Substitutions in a nanobody directed at FliT

The starting design is a nanobody (VHH) of 113 residues, and its target is the flagellar protein FliT from Psychromonas. The design has no dependable modelled position on the target, so no contacts can be assigned to it. Every structure and binding effect here comes from computation, not measurement.

Target sequence: MRDNALQQSYIKQVKLLTGGLQRATEHEDLDQISKYEAVIEKLLTDLAGKEIPPALRLALSKLKVQHEQTSEIITEKLNDVKSALVNLNKSKKRMGAYSQSSITNIIVKA

Starting design: QVQLVESGGGLVQPGRSLRLSCAASGYNFSNYRMAWYRQAPGKQRELVASILGETYIRYADSVKGRFTISRDNGKNTVYLQMNSLKPEDTAVYYCNVRRHDYWGQGTQVTVSS

Predicted complex (target, then binder):
Amino acid sequence: MRDNALQQSYIKQVKLLTGGLQRATEHEDLDQISKYEAVIEKLLTDLAGKEIPPALRLALSKLKVQHEQTSEIITEKLNDVKSALVNLNKSKKRMGAYSQSSITNIIVKA
Amino acid sequence: QVQLVESGGGLVQPGRSLRLSCAASGYNFSNYRMAWYRQAPGKQRELVASILGETYIRYADSVKGRFTISRDNGKNTVYLQMNSLKPEDTAVYYCNVRRHDYWGQGTQVTVSS
Repeated sequence: MRDNALQQSYIKQVKLLTGGLQRATEHEDLDQISKYEAVIEKLLTDLAGKEIPPALRLALSKLKVQHEQTSEIITEKLNDVKSALVNLNKSKKRMGAYSQSSITNIIVKA
Repeated sequence: QVQLVESGGGLVQPGRSLRLSCAASGYNFSNYRMAWYRQAPGKQRELVASILGETYIRYADSVKGRFTISRDNGKNTVYLQMNSLKPEDTAVYYCNVRRHDYWGQGTQVTVSS
């Protein structure tokens, strides 16, 4: 009873974290993503050294897939910001050198 | 050996539809970002659409509402449904897998009266 109830509690928590991280990632809400990452790390620390039954292992594998997708989106967002900063520096140098009207550059995501 | 093979391009009249396919082989790309790019003569290659998993979809502003990206993980294939085609959509369309920087050979789409 206690081991089964503990297992079901972890499974519920993992499923909630997976869904919450998915929604935060979908909205590109970096603050919420960071909060979910902290809760996930605490959960994984709590599970360290414990036997992981098959149902909990499956739930954790789905959380891992979501975490990998979130990490990919964060990386893409960082790359977009880096590209935008490079383009802004180029536009600033041109305007200083030529005294031209503004040039509009479109930020392109990879 | 990983391969990406695009198909479904052709010559069509404005307002018509085409469906592009990108069949991947040699690896399962279900959890990777796959994308369609296009390049018209004299222009830079531009992102048209991308999909990561089943949920994270992006479109270029110029194609929103007309193009739909999708995937069939059972066939390891990504699709681009292109409706209401315009002459401005004329380009070579490329399939790409970002994580490994793999590209297909491209498929020509020509929209002309």

Residues are numbered sequentially along each chain, not by an antibody scheme. Each step modifies the working design, the best so far, and is compared with it.

Step 1. R99N/H100Y replaces two CDR3 residues, neither with known contacts. For this variant, predicted affinity falls relative to the working design. The binder remains unplaced, and neither substitution can be singled out. Both are dropped.

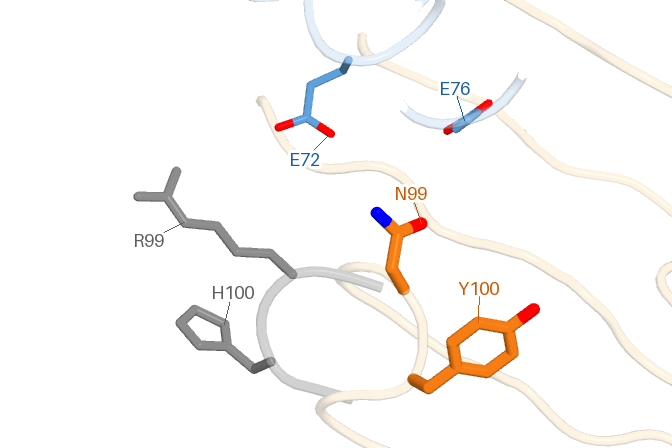
R99N/H100Y near target Glu72 and Glu76, with the old binder laid onto the new pose, old side chains gray, new ones orange and target residues blue. Only one of the repeated predictions is pictured each time, with dashes for its possible hydrogen bonds; the text counts only contacts that most of the models share.

Step 2. G53N adds a polar side chain at a CDR2 glycine with no assigned partner. The variant is predicted to bind worse. No reliable pose emerges to explain why, and Gly53 stays.

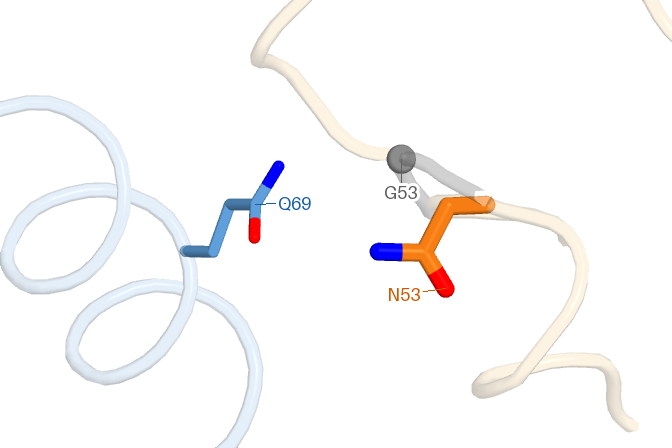
G53N beside target Gln69.

Step 3. Y56F removes the hydroxyl from CDR2 Tyr56, whose contacts are unresolved. The variant is expected to show weaker binding than the working design and is discarded. The hydroxyl may matter, though the uncertain pose cannot show how.

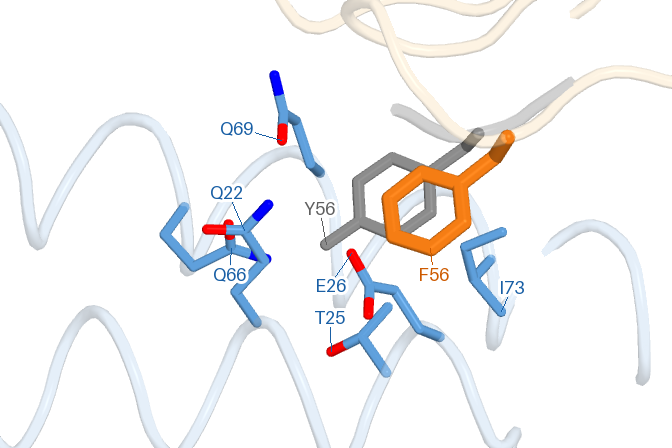
Y56F with target Gln22, Thr25, Glu26, Gln66, Gln69 and Ile73.

Step 4. R33F exchanges a CDR1 arginine without defined contacts for a nonpolar ring. With R33F included, the binder is predicted to underperform the working design. Its placement is still unsettled, leaving the cause open, and Arg33 stays.

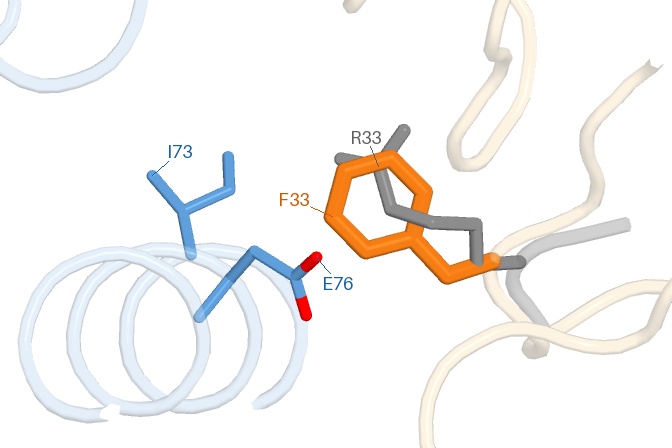
R33F near target Ile73 and Glu76.

Step 5. Y56D/R98L puts an acid in CDR2 and removes a positive charge from CDR3, at positions with no established contacts. Computed affinity falls, and the pair is dropped. Both substitutions make the binder more negative, but no trustworthy pose links this to the loss.

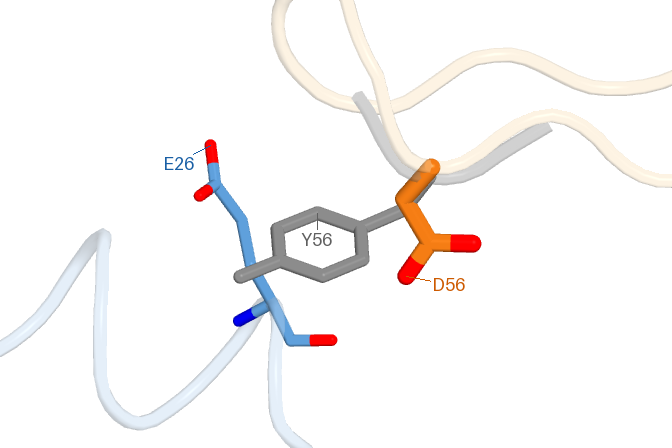
Y56D near target Glu26, with the old binder laid onto the new pose.

Step 6. R33H/Y56F places histidine in CDR1 and phenylalanine in CDR2, where the partners remain unknown. The variant binds worse in the model, stays unplaced and is discarded. Y56F is unfavorable alone, so this says little about His33.

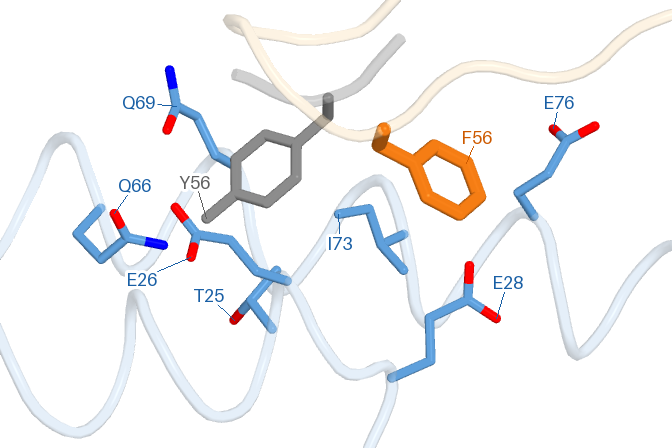
Y56F with target residues including Thr25, Glu26, Glu28 and Ile73.

Step 7. Y56R/R98S in effect moves an arginine from CDR3 to CDR2, again from a design without assignable contacts. The variant is expected to show weaker binding. There is no firm interface to interpret, and neither substitution is kept.

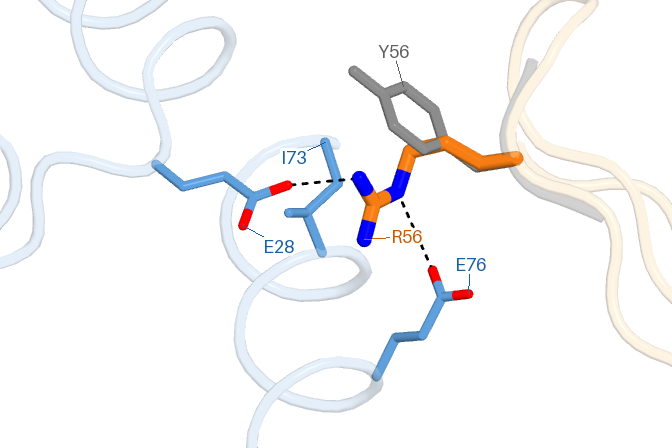
Y56R near target Glu28, Ile73 and Glu76, with the old binder laid onto the new pose.

Step 8. L52Q/T55H introduces an amide and an imidazole into CDR2, replacing residues with undetermined contacts. As long as both are included, the binder is predicted to trail the working design. The pose stays ambiguous and their effects cannot be separated, so both are set aside.

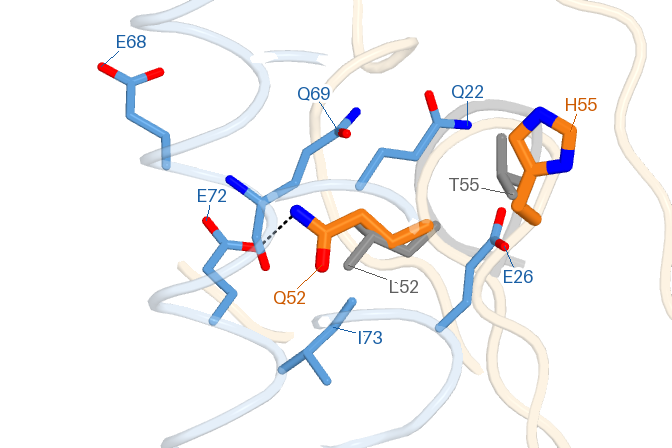
L52Q/T55H with target Gln22, Glu26, Glu68, Gln69, Glu72 and Ile73.

Step 9. L52Q/Y56V makes one CDR2 position polar and shrinks another, neither having a known partner. Modelled affinity falls. No dependable contacts appear to account for this, and Leu52 and Tyr56 stay.

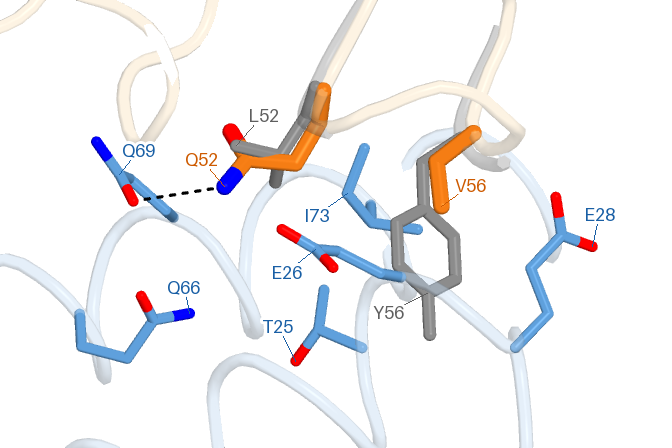
L52Q/Y56V near target Thr25, Glu26, Glu28, Gln66, Gln69 and Ile73, with the old binder laid onto the new pose.

Step 10. H100Y replaces only CDR3 His100, which has no assigned contact. The variant is predicted to bind better and becomes the working design. It now has an interpretable pose, although Tyr100 makes no consistent target contact, so the gain lacks a direct explanation. Comparison with step 1 suggests that R99N is a liability in this background.

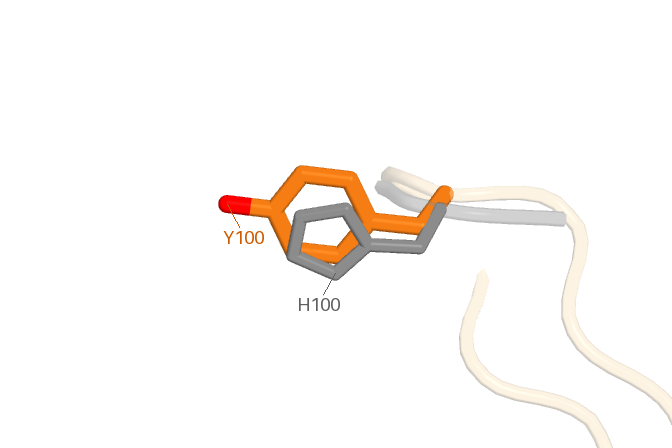
H100Y with the old binder laid onto the new pose and no target residue close enough to draw.

Step 11. R33H replaces CDR1 Arg33, which lies against target Glu76 and forms a salt bridge with it. The variant is expected to show far weaker binding and is discarded. The defined pose disappears. Histidine is shorter and mostly neutral, so it probably cannot replace an ion pair on which this version of the binder depends.

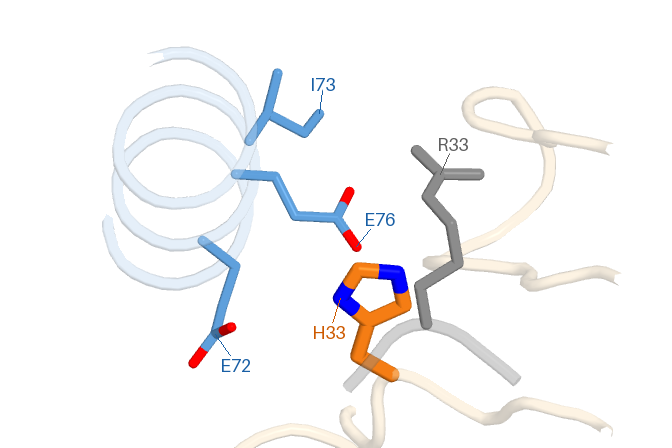
R33H with target Glu72, Ile73 and Glu76.

Step 12. Y56N/R99K alters both CDR2 and CDR3. Binder Tyr56 rests against target Thr25, Glu26, Gln69 and Ile73 and hydrogen-bonds to Gln66, while binder Arg99 pairs with target Glu72 and touches Thr75. With these substitutions, the binder is predicted to fall far behind the working design. It loses its settled position, and both are dropped. Lysine preserves the charge, whereas asparagine gives up a broad ring spanning two helical segments. That makes Y56N the likelier cause, though it is not isolated.

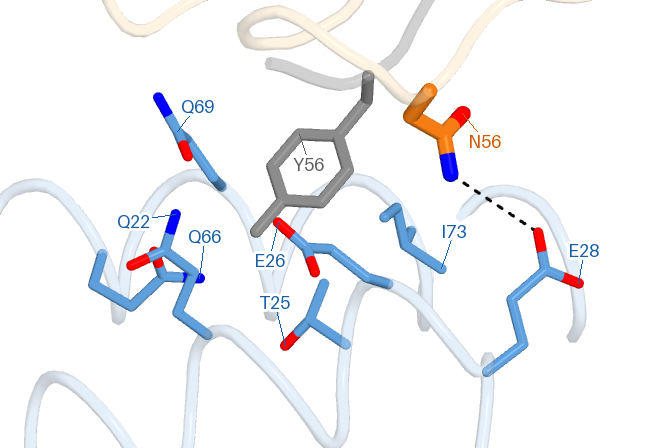
Y56N with target residues including Thr25, Glu26, Gln66, Gln69 and Ile73.

Step 13. Y32K/T55H replaces CDR1 Tyr32, which leans on target Glu72, and CDR2 Thr55, which only grazes target Gln22 and Glu26. Predicted affinity rises, and both are carried forward. Lys32 forms a salt bridge with Glu72, and His55 lies against Gln22 and hydrogen-bonds to it. Binder Tyr56 also gains a hydrogen bond to the Gln22 backbone. A cation plausibly suits the glutamate, and histidine reaches farther than threonine, but the credit belongs to the pair.

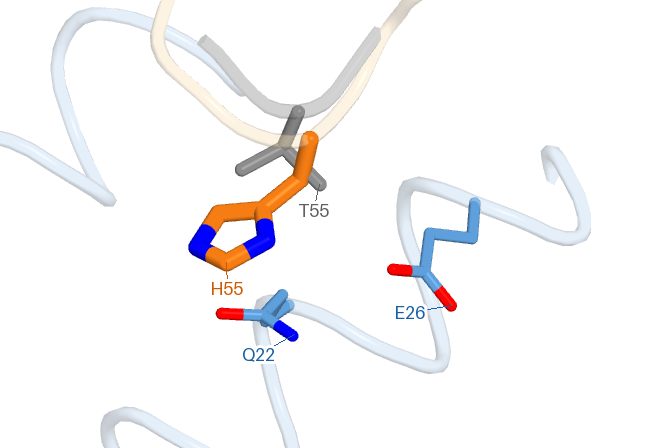
T55H beside target Gln22 and Glu26.

Step 14. R99N replaces CDR3 Arg99, still paired with target Glu72 and touching Thr75. The variant binds better in the model and becomes the working design. Asn99 hydrogen-bonds to target Asn79 and to both the side chain and backbone of Glu72, and it nestles against Thr75 and Glu76. Binder Arg98 loses its salt bridge with Glu76. The contrast with step 1 may arise because binder Lys32 now supplies a charge for Glu72, freeing position 99 for a compact amide.

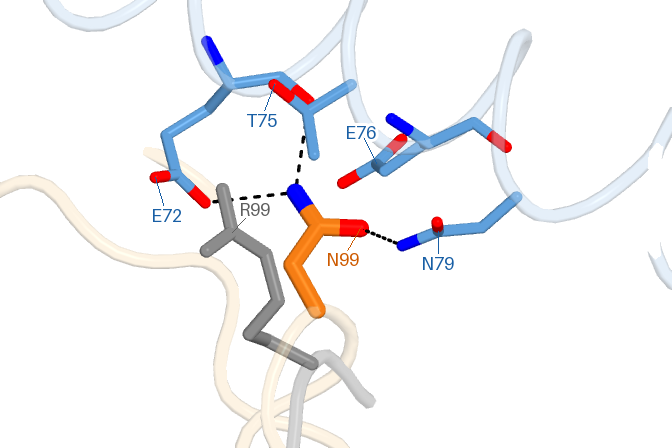
R99N with target Glu72, Thr75, Glu76 and Asn79.

Step 15. G53N replaces CDR2 Gly53, which only brushes target Gln69. The variant is expected to show far weaker binding, and Gly53 stays. No reliable pose survives. The side chain may not fit while the rest of the interface keeps its present arrangement, though no contacts confirm this.

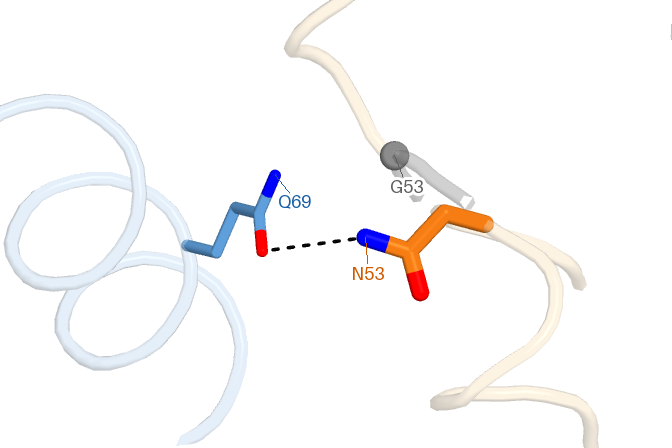
G53N next to target Gln69.

Step 16. R33H/G53N changes binder Arg33, salt-bridged to target Glu76, together with binder Gly53 at the edge of target Gln69. As long as both are included, the binder is predicted to outbind the working design, and both are kept. His33 hydrogen-bonds to Glu76 and contacts target Ile73, while Asn53 meets Gln69 and hydrogen-bonds to it.

The neighbors rearrange too. Binder Tyr56 gives up its bonds to target Gln66 and the Gln22 backbone, and now touches and hydrogen-bonds to Glu28 in a target loop. Binder Arg58 gains a bond to the target Glu26 backbone, and binder Asn31 loses one to Gln69. Each substitution alone is strongly unfavorable in steps 11 and 15, although step 11 uses an earlier background. The shorter His33 may allow a shift that accommodates Asn53, whose new bond in turn offsets the lost salt bridge.

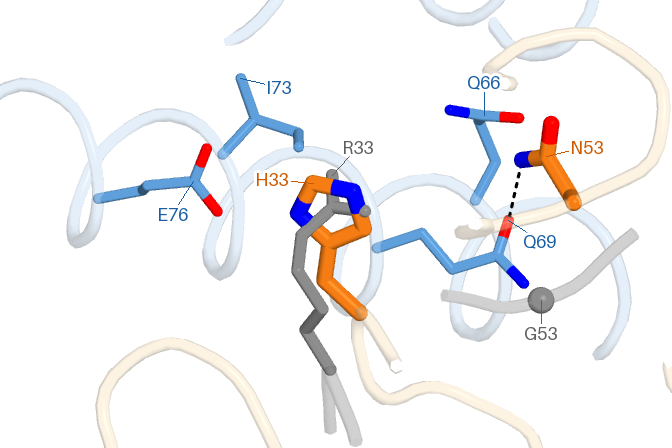
R33H/G53N with target Gln66, Gln69, Ile73 and Glu76.

Step 17. N31H/Y56L replaces CDR1 Asn31, hydrogen-bonded to target Glu68, and CDR2 Tyr56, which covers target Thr25, Glu28 and Ile73 and bonds to Glu28. Computed affinity falls, and the pair is dropped. His31 touches target Val65, Leu56 touches Thr25, Glu26 and Ile73, and binder His33 loses contact with Ile73. Trading two hydrogen bonds to glutamates for packing alone probably costs binding, though the share of each substitution is unknown.

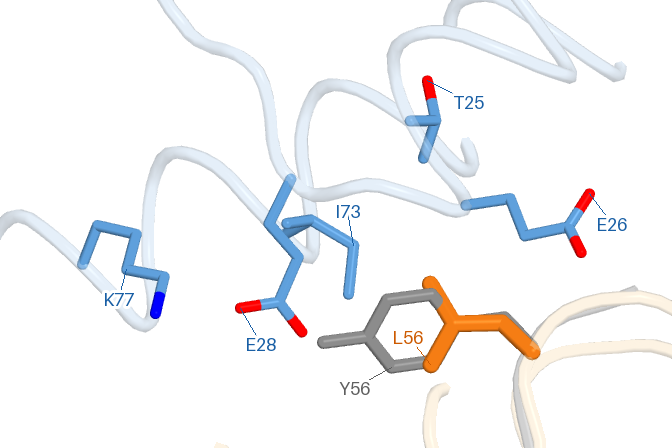
Y56L with target Thr25, Glu26, Glu28, Ile73 and Lys77.

The best design overall is that of step 16, carrying Y32K/R33H/G53N/T55H/R99N/H100Y. It is predicted to bind far better than the start, with moderate confidence in its interface.

Final design: QVQLVESGGGLVQPGRSLRLSCAASGYNFSNKHMAWYRQAPGKQRELVASILNEHYIRYADSVKGRFTISRDNGKNTVYLQMNSLKPEDTAVYYCNVRNYDYWGQGTQVTVSS

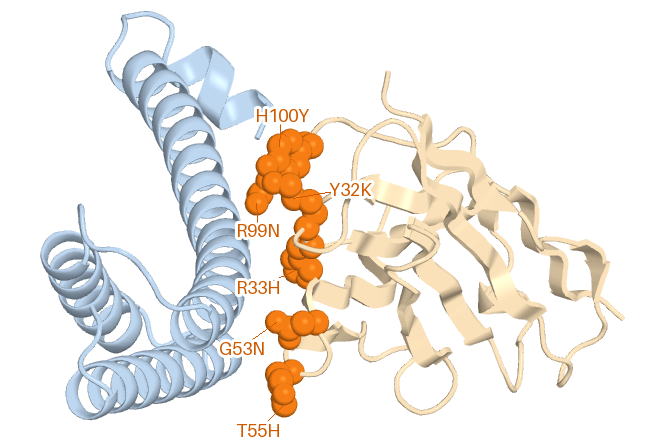
The final complex, with the target pale blue, the binder pale orange and side chains that differ from the start as orange spheres.

The predictions favor a binder that meets this glutamate-rich, largely helical surface with positive charges and hydrogen-bond donors. Along the target helix from Glu68 to Asn79, binder Lys32 and Arg98 form salt bridges with Glu72 and Glu76, respectively, in the final model. Neutral polar side chains complete the network: binder Asn31 bonds to target Glu68, Asn53 to Gln69, Tyr100 to Glu72, His33 to Glu76, and Asn99 to Asn79 and the helix backbone.

CDR2 ties this helix to the target's Gln22 to Glu28 stretch. Binder Leu52 provides nonpolar contact with target Gln69 and Ile73, His55 engages Gln22, and Arg58 pairs with Glu28. Position 56 appears to want tyrosine, with its ring over target Thr25 and Ile73 and its hydroxyl available for bonding.

The predictions argue against replacing binder Tyr56, Leu52 or Arg98, since every variant doing so fares worse, albeit mostly with a second substitution present. They also argue against introducing His33 or Asn53 separately, and they favor Asn99 only once Lys32 and His55 are in place.